User: The target is a CBM-cenC domain-containing protein from Hymenobacter, possibly just one domain of it: MTSLFSWRGRLLAALVGSLGLLAAGCGGKSDGADADGKVLLRNDFDNLAGWLGTAPQPSLTRERAHSGQYSIKVDANTEFSLGYASTLGQMSEERITKIKVDAWVLAPNAEAGGLLVTHVGDAPPATKPMLWDGFDVVQAANQKYGDWAHVSKVIDIPAEANANTNFGIYLWRNKGNATTYIDDLVITVAP

The starting design is a 63-residue minibinder: MPPSYYYFLLQFIKNSEELESVKKSFDEYIKENVGEDNLSDSEKYIRNKLDELEEYFKRKRKQ

The predicted pose of the binder on its target:
Amino acid sequence: MTSLFSWRGRLLAALVGSLGLLAAGCGGKSDGADADGKVLLRNDFDNLAGWLGTAPQPSLTRERAHSGQYSIKVDANTEFSLGYASTLGQMSEERITKIKVDAWVLAPNAEAGGLLVTHVGDAPPATKPMLWDGFDVVQAANQKYGDWAHVSKVIDIPAEANANTNFGIYLWRNKGNATTYIDDLVITVAP
Amino acid sequence: MPPSYYYFLLQFIKNSEELESVKKSFDEYIKENVGEDNLSDSEKYIRNKLDELEEYFKRKRKQ
């Protein structure tokens, strides 16, 4: 009763015999299985359930896409993209201590703005974050401009965060006026 | 604190009390780090959204 880490996993994961993989051929499978690699969020921007944004949605665009028909952008008139917001507990029944963020970025050159911002913290009236991480996806594209580039970053989730703590992610045009696109965002649990 | 942090907080303001908490924090950020004559596009966006919310809550009181 003292552990936040597995009270729900203890109840729910005990009987999951999912398996496709060979290691799962044994009975008694790892029902409290290693959550490493578990997908917490996947968005090709053709389905926006759980995503926050303004109306109208200037950052949601058909101009370019890595997959499907849509991506999100920032540009001269769009400082912030629509964002995802949830609580850590809604994203995972198991405690999250580390995540990996993967995305495809399209930027015109190395001087374009584009921070993929990860935020962890309490809602107002709290006004100080537990984490603000600015992933510079333009720099991470590493000379692969004018075409889609895969980028990734591993981010530690603060130890003080709990299941009720908010998580958010969005694209910010932190400099310049160039258009930067993101598509196929995936967040997974990292080891 | 970068201005994008306040963009995130805007998403969660539910009432006048929360609005005043976020406005106070943002005004202190501007005073200490920026100056009223030097707001970036992002900071102008955030200021405008805070002003819109303030007018929204005032209008509710008139109805």

Where do they meet?

Expert: The binder's first helix lies against target strands bearing His119, Trp132, Tyr170 and Trp172. Its second helix meets the target loop around Pro124, and its third sits by the target's Glu79, Phe80 and Arg173. None of these binders has been made or tested, and all structures and binding effects are predictions.

User: The first round is S4E. The binder's Ser4 rests against the target's Phe80, Tyr170 and Trp172, and hydrogen-bonds to Trp132 and Tyr170. What does this edit do to affinity?

Expert: It lowers predicted affinity sharply, leaving no reliable bound pose. Glutamate is probably too long and too charged for this aromatic niche.

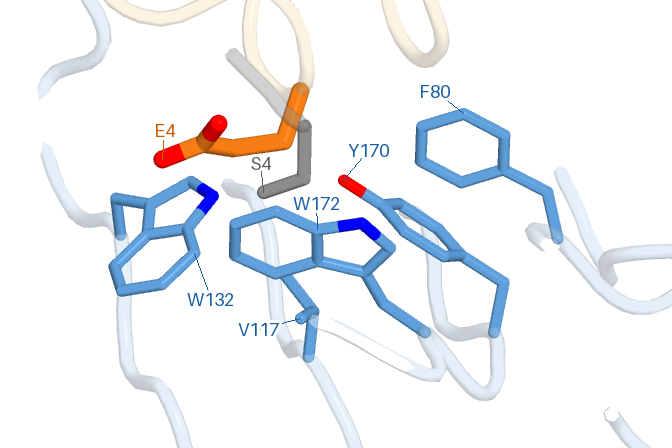
S4E beside the target's Phe80, Trp132, Tyr170 and Trp172, with the old side chain gray, the new one orange and target residues blue. These views use one predicted model apiece and draw its polar contacts as dashes; the text counts only contacts that most of the models share.

User: The binder's Tyr45 leans on the target's Phe80. Can Y45V out-bind the running best?

Expert: No, it is predicted to tie, and the starting design stays. Valine still reaches Phe80, so the ring seems dispensable.

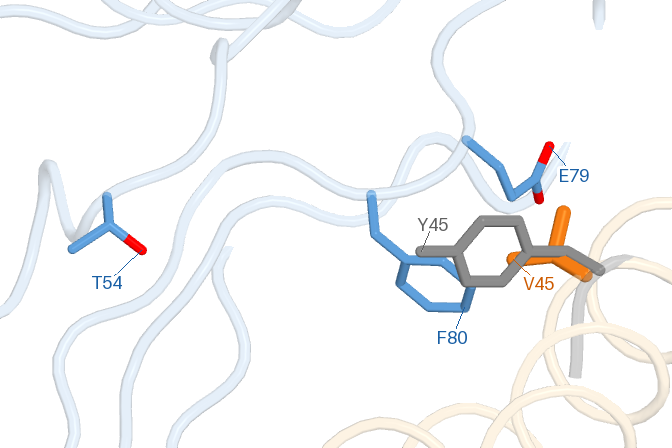
Y45V near the target's Glu79 and Phe80.

User: The binder's Glu20, in the second helix, has no lasting target contact. Does E20K bind less or more avidly?

Expert: More avidly, in the prediction, so it becomes the running best. Lysine makes no lasting contact either, and the contacts don't explain the gain.

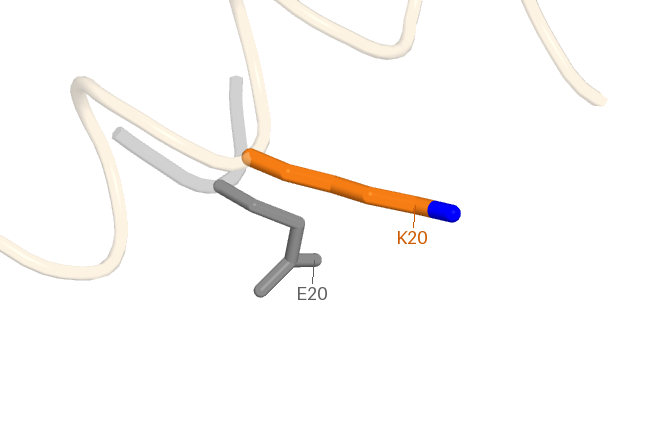
E20K, with no target residue near enough to draw.

User: The binder's Phe8 lies against the target's His119, Asn166, Phe167 and Gly168. What is the expected effect of F8P?

Expert: It is expected to diminish binding. The pose shifts, and proline touches only His119 and Tyr170. It likely underfills the space and strains the first helix.

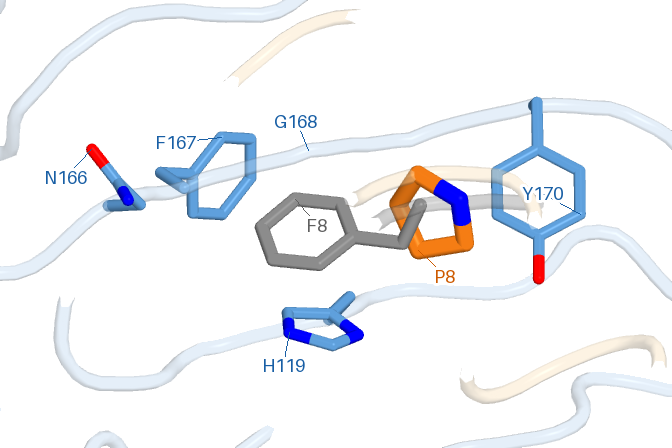
F8P by the target's His119, Asn166, Phe167, Gly168 and Tyr170.

User: The binder's Tyr5 touches the target's His119 and Thr127 through Pro129, with hydrogen bonds to that backbone. Its Asp41 pairs with the target's Arg173 but sits near the like-charged Glu79. What does Y5Q/D41R do to affinity?

Expert: It raises predicted affinity, and both edits join E20K. Gln5 touches only Pro129. Arg41 hydrogen-bonds to the target's Asn177 and Gly176 backbone, though it is near the positive Arg173. Escaping repulsion from Glu79 may help, but this round cannot divide the credit.

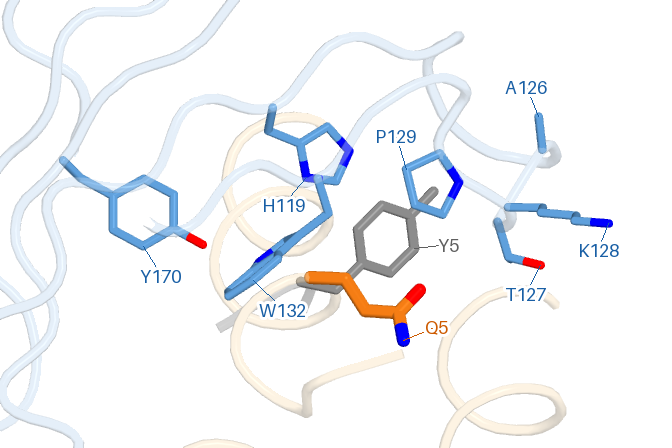
Y5Q near the target's His119, Thr127, Lys128 and Pro129.

User: The binder's Ser4 sits in its aromatic niche, while its Tyr7 touches the target's Phe80 and Tyr170 and hydrogen-bonds to the Ser81 backbone. Can S4M/Y7H out-bind the running best?

Expert: No, it is predicted to fall far short, with no dependable pose. Methionine may crowd the niche, though His7 could share the blame.

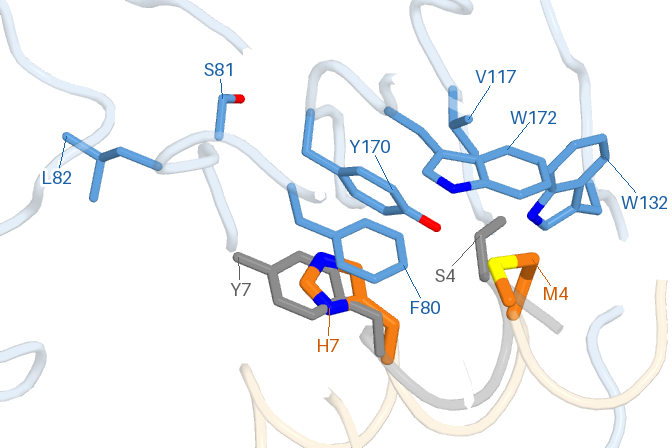
S4M/Y7H among the target's Phe80, Ser81, Trp132, Tyr170 and Trp172.

User: The binder's Gln5 touches the target's Pro129, and its Leu9 touches Pro124 and Thr127. Does Q5Y/L9S bind less or more avidly?

Expert: Less avidly, by prediction. The pose moves, Tyr5 spreads along the target loop, and Ser9 keeps only Pro124. The tyrosine may displace the helix, or the lost leucine packing may matter.

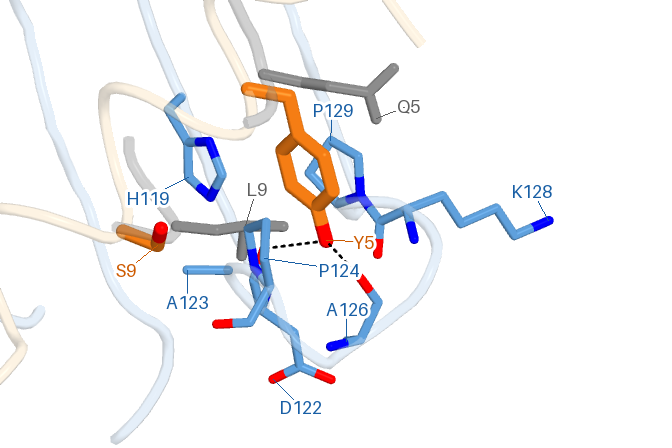
Q5Y/L9S along the target's His119, Pro124, Lys128 and Pro129.

User: In the running best, the binder's Phe8 now also reaches the target's Ala85 and Tyr170. What is the expected effect of F8P here?

Expert: It is expected to diminish binding greatly. Proline holds just His119 and Tyr170, apparently leaving much of the ring's site empty.

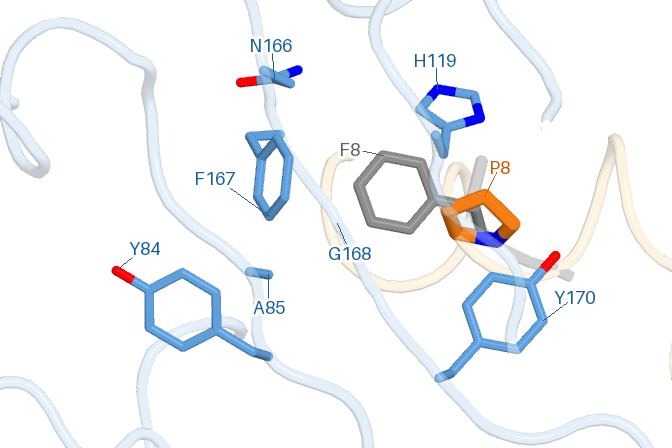
F8P by the target's Ala85, His119, Asn166 and Tyr170.

User: The binder's Tyr7 lies on the target's Phe80 and Tyr170 and bonds to the Ser81 backbone. What does Y7R do to affinity?

Expert: It lowers predicted affinity. Arginine keeps those contacts, but the pose shifts and the binder's Phe8 loses Ala85 and Tyr170. A flat ring may seat the helix better than a flexible, charged chain.

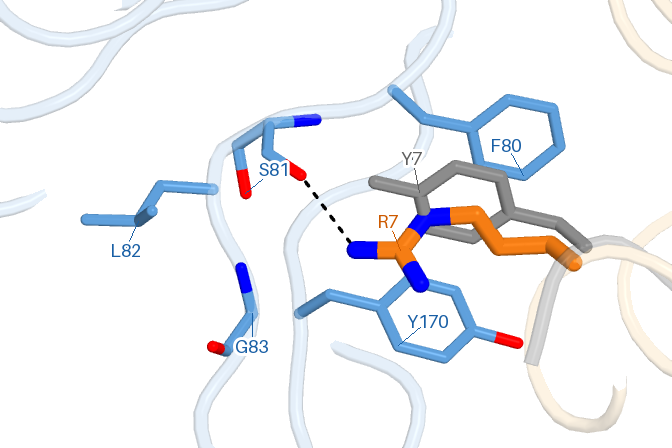
Y7R beside the target's Phe80, Ser81 and Tyr170.

User: The binder's Leu9 meets the target's Pro124 and Thr127. Can L9F out-bind the running best?

Expert: No, its computed binding falls far short. Phenylalanine adds the target's Ala126 and Lys128, while the binder's Phe8 loses Ala85. The larger ring may wedge the helix against the loop.

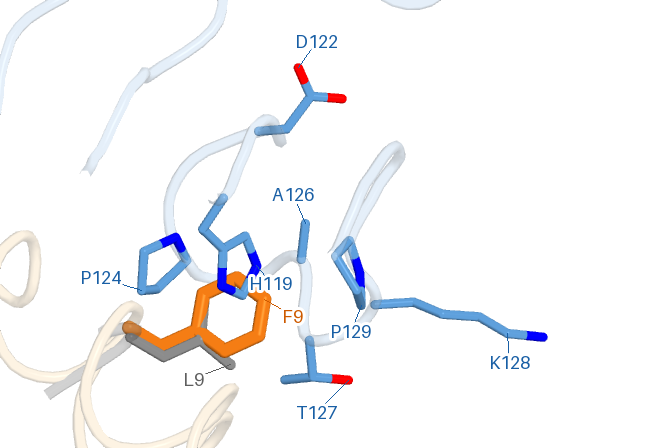
L9F against the target's Pro124, Ala126, Thr127 and Lys128.

User: Back at the binder's Ser4, bonded to the target's Trp132 and Tyr170, does S4Y bind less or more avidly?

Expert: Far less avidly, as modelled, and no convincing pose emerges. Glutamate, methionine and tyrosine all outsize serine, which suggests there is too little room.

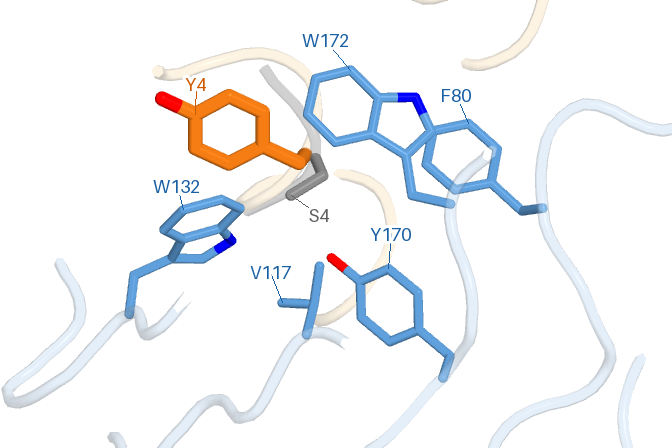
S4Y among the target's Phe80, Trp132, Tyr170 and Trp172.

User: The binder's Glu18 rests on the target's Pro124. What is the expected effect of E18Q?

Expert: It is expected to enhance binding, and is carried forward with E20K, Y5Q and D41R. Glutamine keeps the packing and adds a hydrogen bond to the Pro124 backbone. Its amide can donate to a carbonyl, which charged glutamate cannot, and that likely explains the gain.

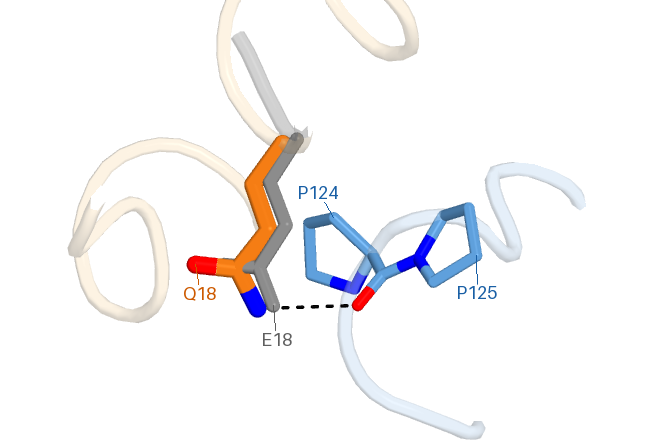
E18Q beside the target's Pro124 and Pro125.

User: The binder's Gln5 touches the target's Pro129, and its Ser25 touches and hydrogen-bonds to Thr127. What does Q5Y/S25D do to affinity?

Expert: It lowers predicted affinity sharply. Tyr5 regains its original contacts, Asp25 keeps serine's, and the binder's Phe8 loses the target's Ala85. Either the bulk or the new charge could be responsible.

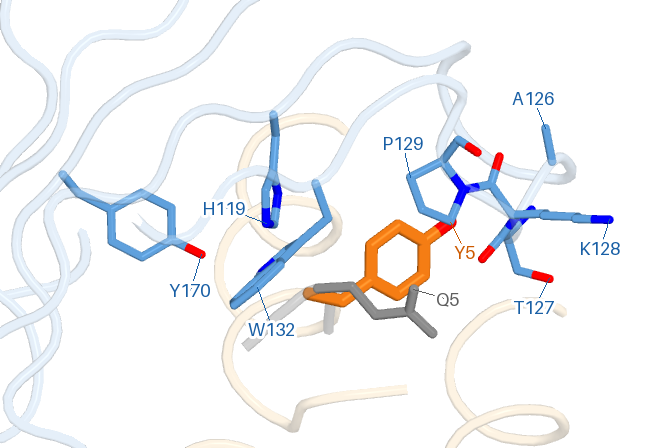
Q5Y near the target's His119, Thr127, Lys128 and Pro129.

User: With the binder's Gln5 still on the target's Pro129, and its Ser21 touching Pro125 and bonding to that backbone, can Q5V/S21F out-bind the running best?

Expert: No, the prediction is a tie, and neither edit is kept. Val5 touches the target's His119, Pro129 and Trp132, while Phe21 rests on Pro125 without the hydrogen bond. Both may be tolerated, or their effects may cancel.

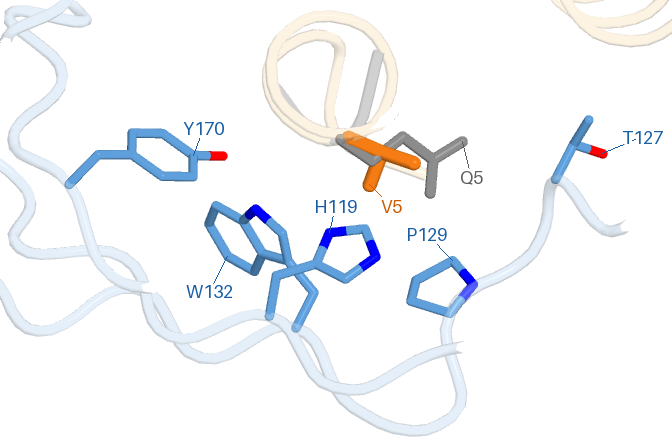
Q5V by the target's His119, Pro129 and Trp132.

User: The binder's Phe8 contacts the target's Ala85, His119, Asn166, Gly168 and Tyr170, while its Ile46 only grazes Phe80. Does F8P/I46V bind less or more avidly?

Expert: Far less avidly, according to the prediction. Pro8 keeps only His119 and Tyr170, Val46 still grazes Phe80, and the binder's Ser4 loses some packing. Earlier rounds make proline the likelier cause.

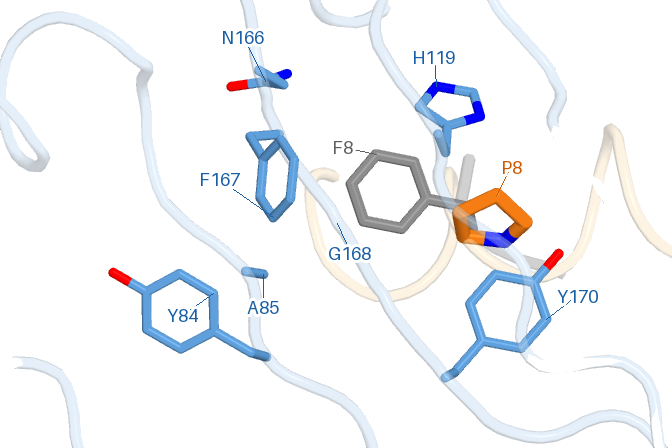
F8P near the target's Ala85, His119, Gly168 and Tyr170.

User: And what is the expected effect of F8P alone, replacing that same ring?

Expert: It is expected to diminish binding, though less than the pair. Proline again keeps only His119 and Tyr170, and the binder's Ser21 loses its bond to Pro125. Lost packing probably contributes again.

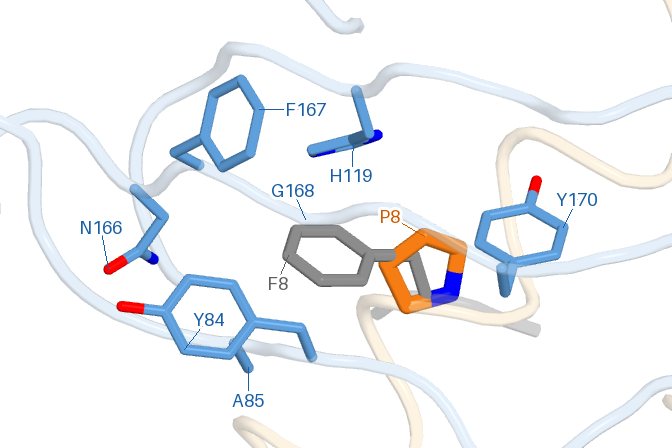
F8P among the target's Ala85, His119, Asn166 and Tyr170.

User: What does Q5Y alone do to affinity, replacing the binder's glutamine on the target's Pro129?

Expert: It lowers predicted affinity sharply. Tyrosine touches His119 and Pro129, but the binder's Phe8 loses Ala85 and its Arg41 loses the bond to Asn177. The ring may unsettle neighbouring contacts, which suggests that Y5Q contributed to the earlier gain.

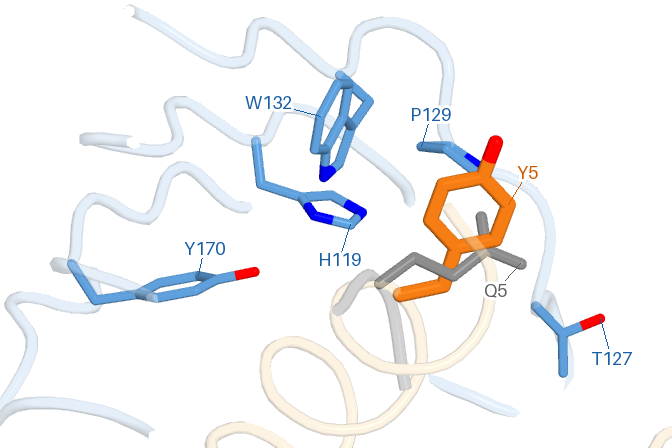
Q5Y beside the target's His119, Thr127 and Pro129.

User: The binder's Phe8 spans the target's Ala85, His119, Asn166, Gly168 and Tyr170. Can F8T out-bind the running best?

Expert: No, it is predicted to fall short. Threonine hydrogen-bonds to His119 and Tyr170 but packs only against His119. Since both small replacements lose, filling the site seems to matter, beyond any helix strain from proline.

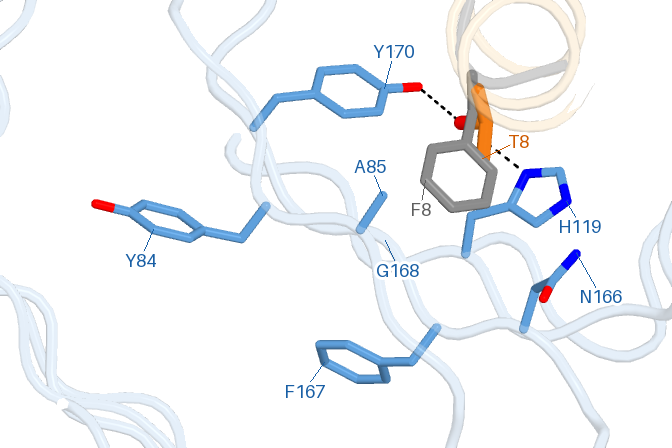
F8T by the target's Ala85, His119, Asn166 and Tyr170.

User: Which design is best overall?

Expert: The one carrying Y5Q/E18Q/E20K/D41R. It is predicted to bind far better than the start, with a confidently modelled interface in which its Arg41 forms a salt bridge with the target's Glu79.

Its sequence is: MPPSQYYFLLQFIKNSEQLKSVKKSFDEYIKENVGEDNLSRSEKYIRNKLDELEEYFKRKRKQ

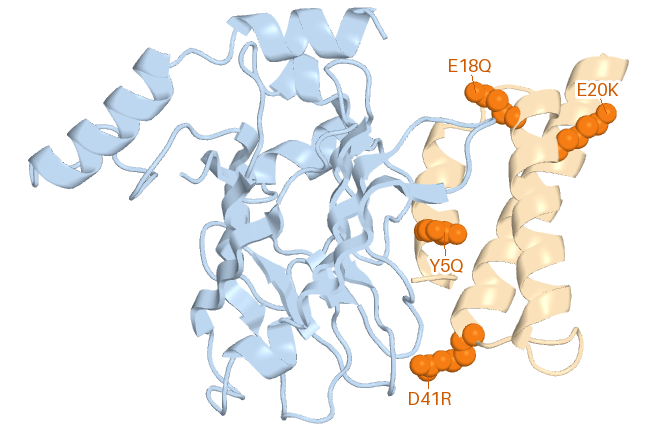
The final complex, with the target pale blue, the binder pale orange and side chains that differ from the start as orange spheres.

User: What does this target want from a binder?

Expert: The predictions favor a closely fitted first helix. That means a small hydrogen-bonding serine at binder position 4 among the target's aromatics, tyrosine at 7 against Phe80, phenylalanine at 8 across His119 and its neighbours, and leucine at 9 against the Pro124 loop. Position 5 suits a modest side chain such as glutamine, or possibly valine.

Elsewhere, they favor a hydrogen-bond donor at 18 for the target's Pro124 backbone, and lysine at 20 for reasons that remain unclear. Arginine at 41 complements the target's Glu79, though it is never tried alone, and position 45 tolerates valine.

They disfavor larger residues at 4, tyrosine at 5, arginine at 7, proline or threonine at 8, and phenylalanine at 9. At 5 and 9, touching more of the target does not bring stronger predicted binding.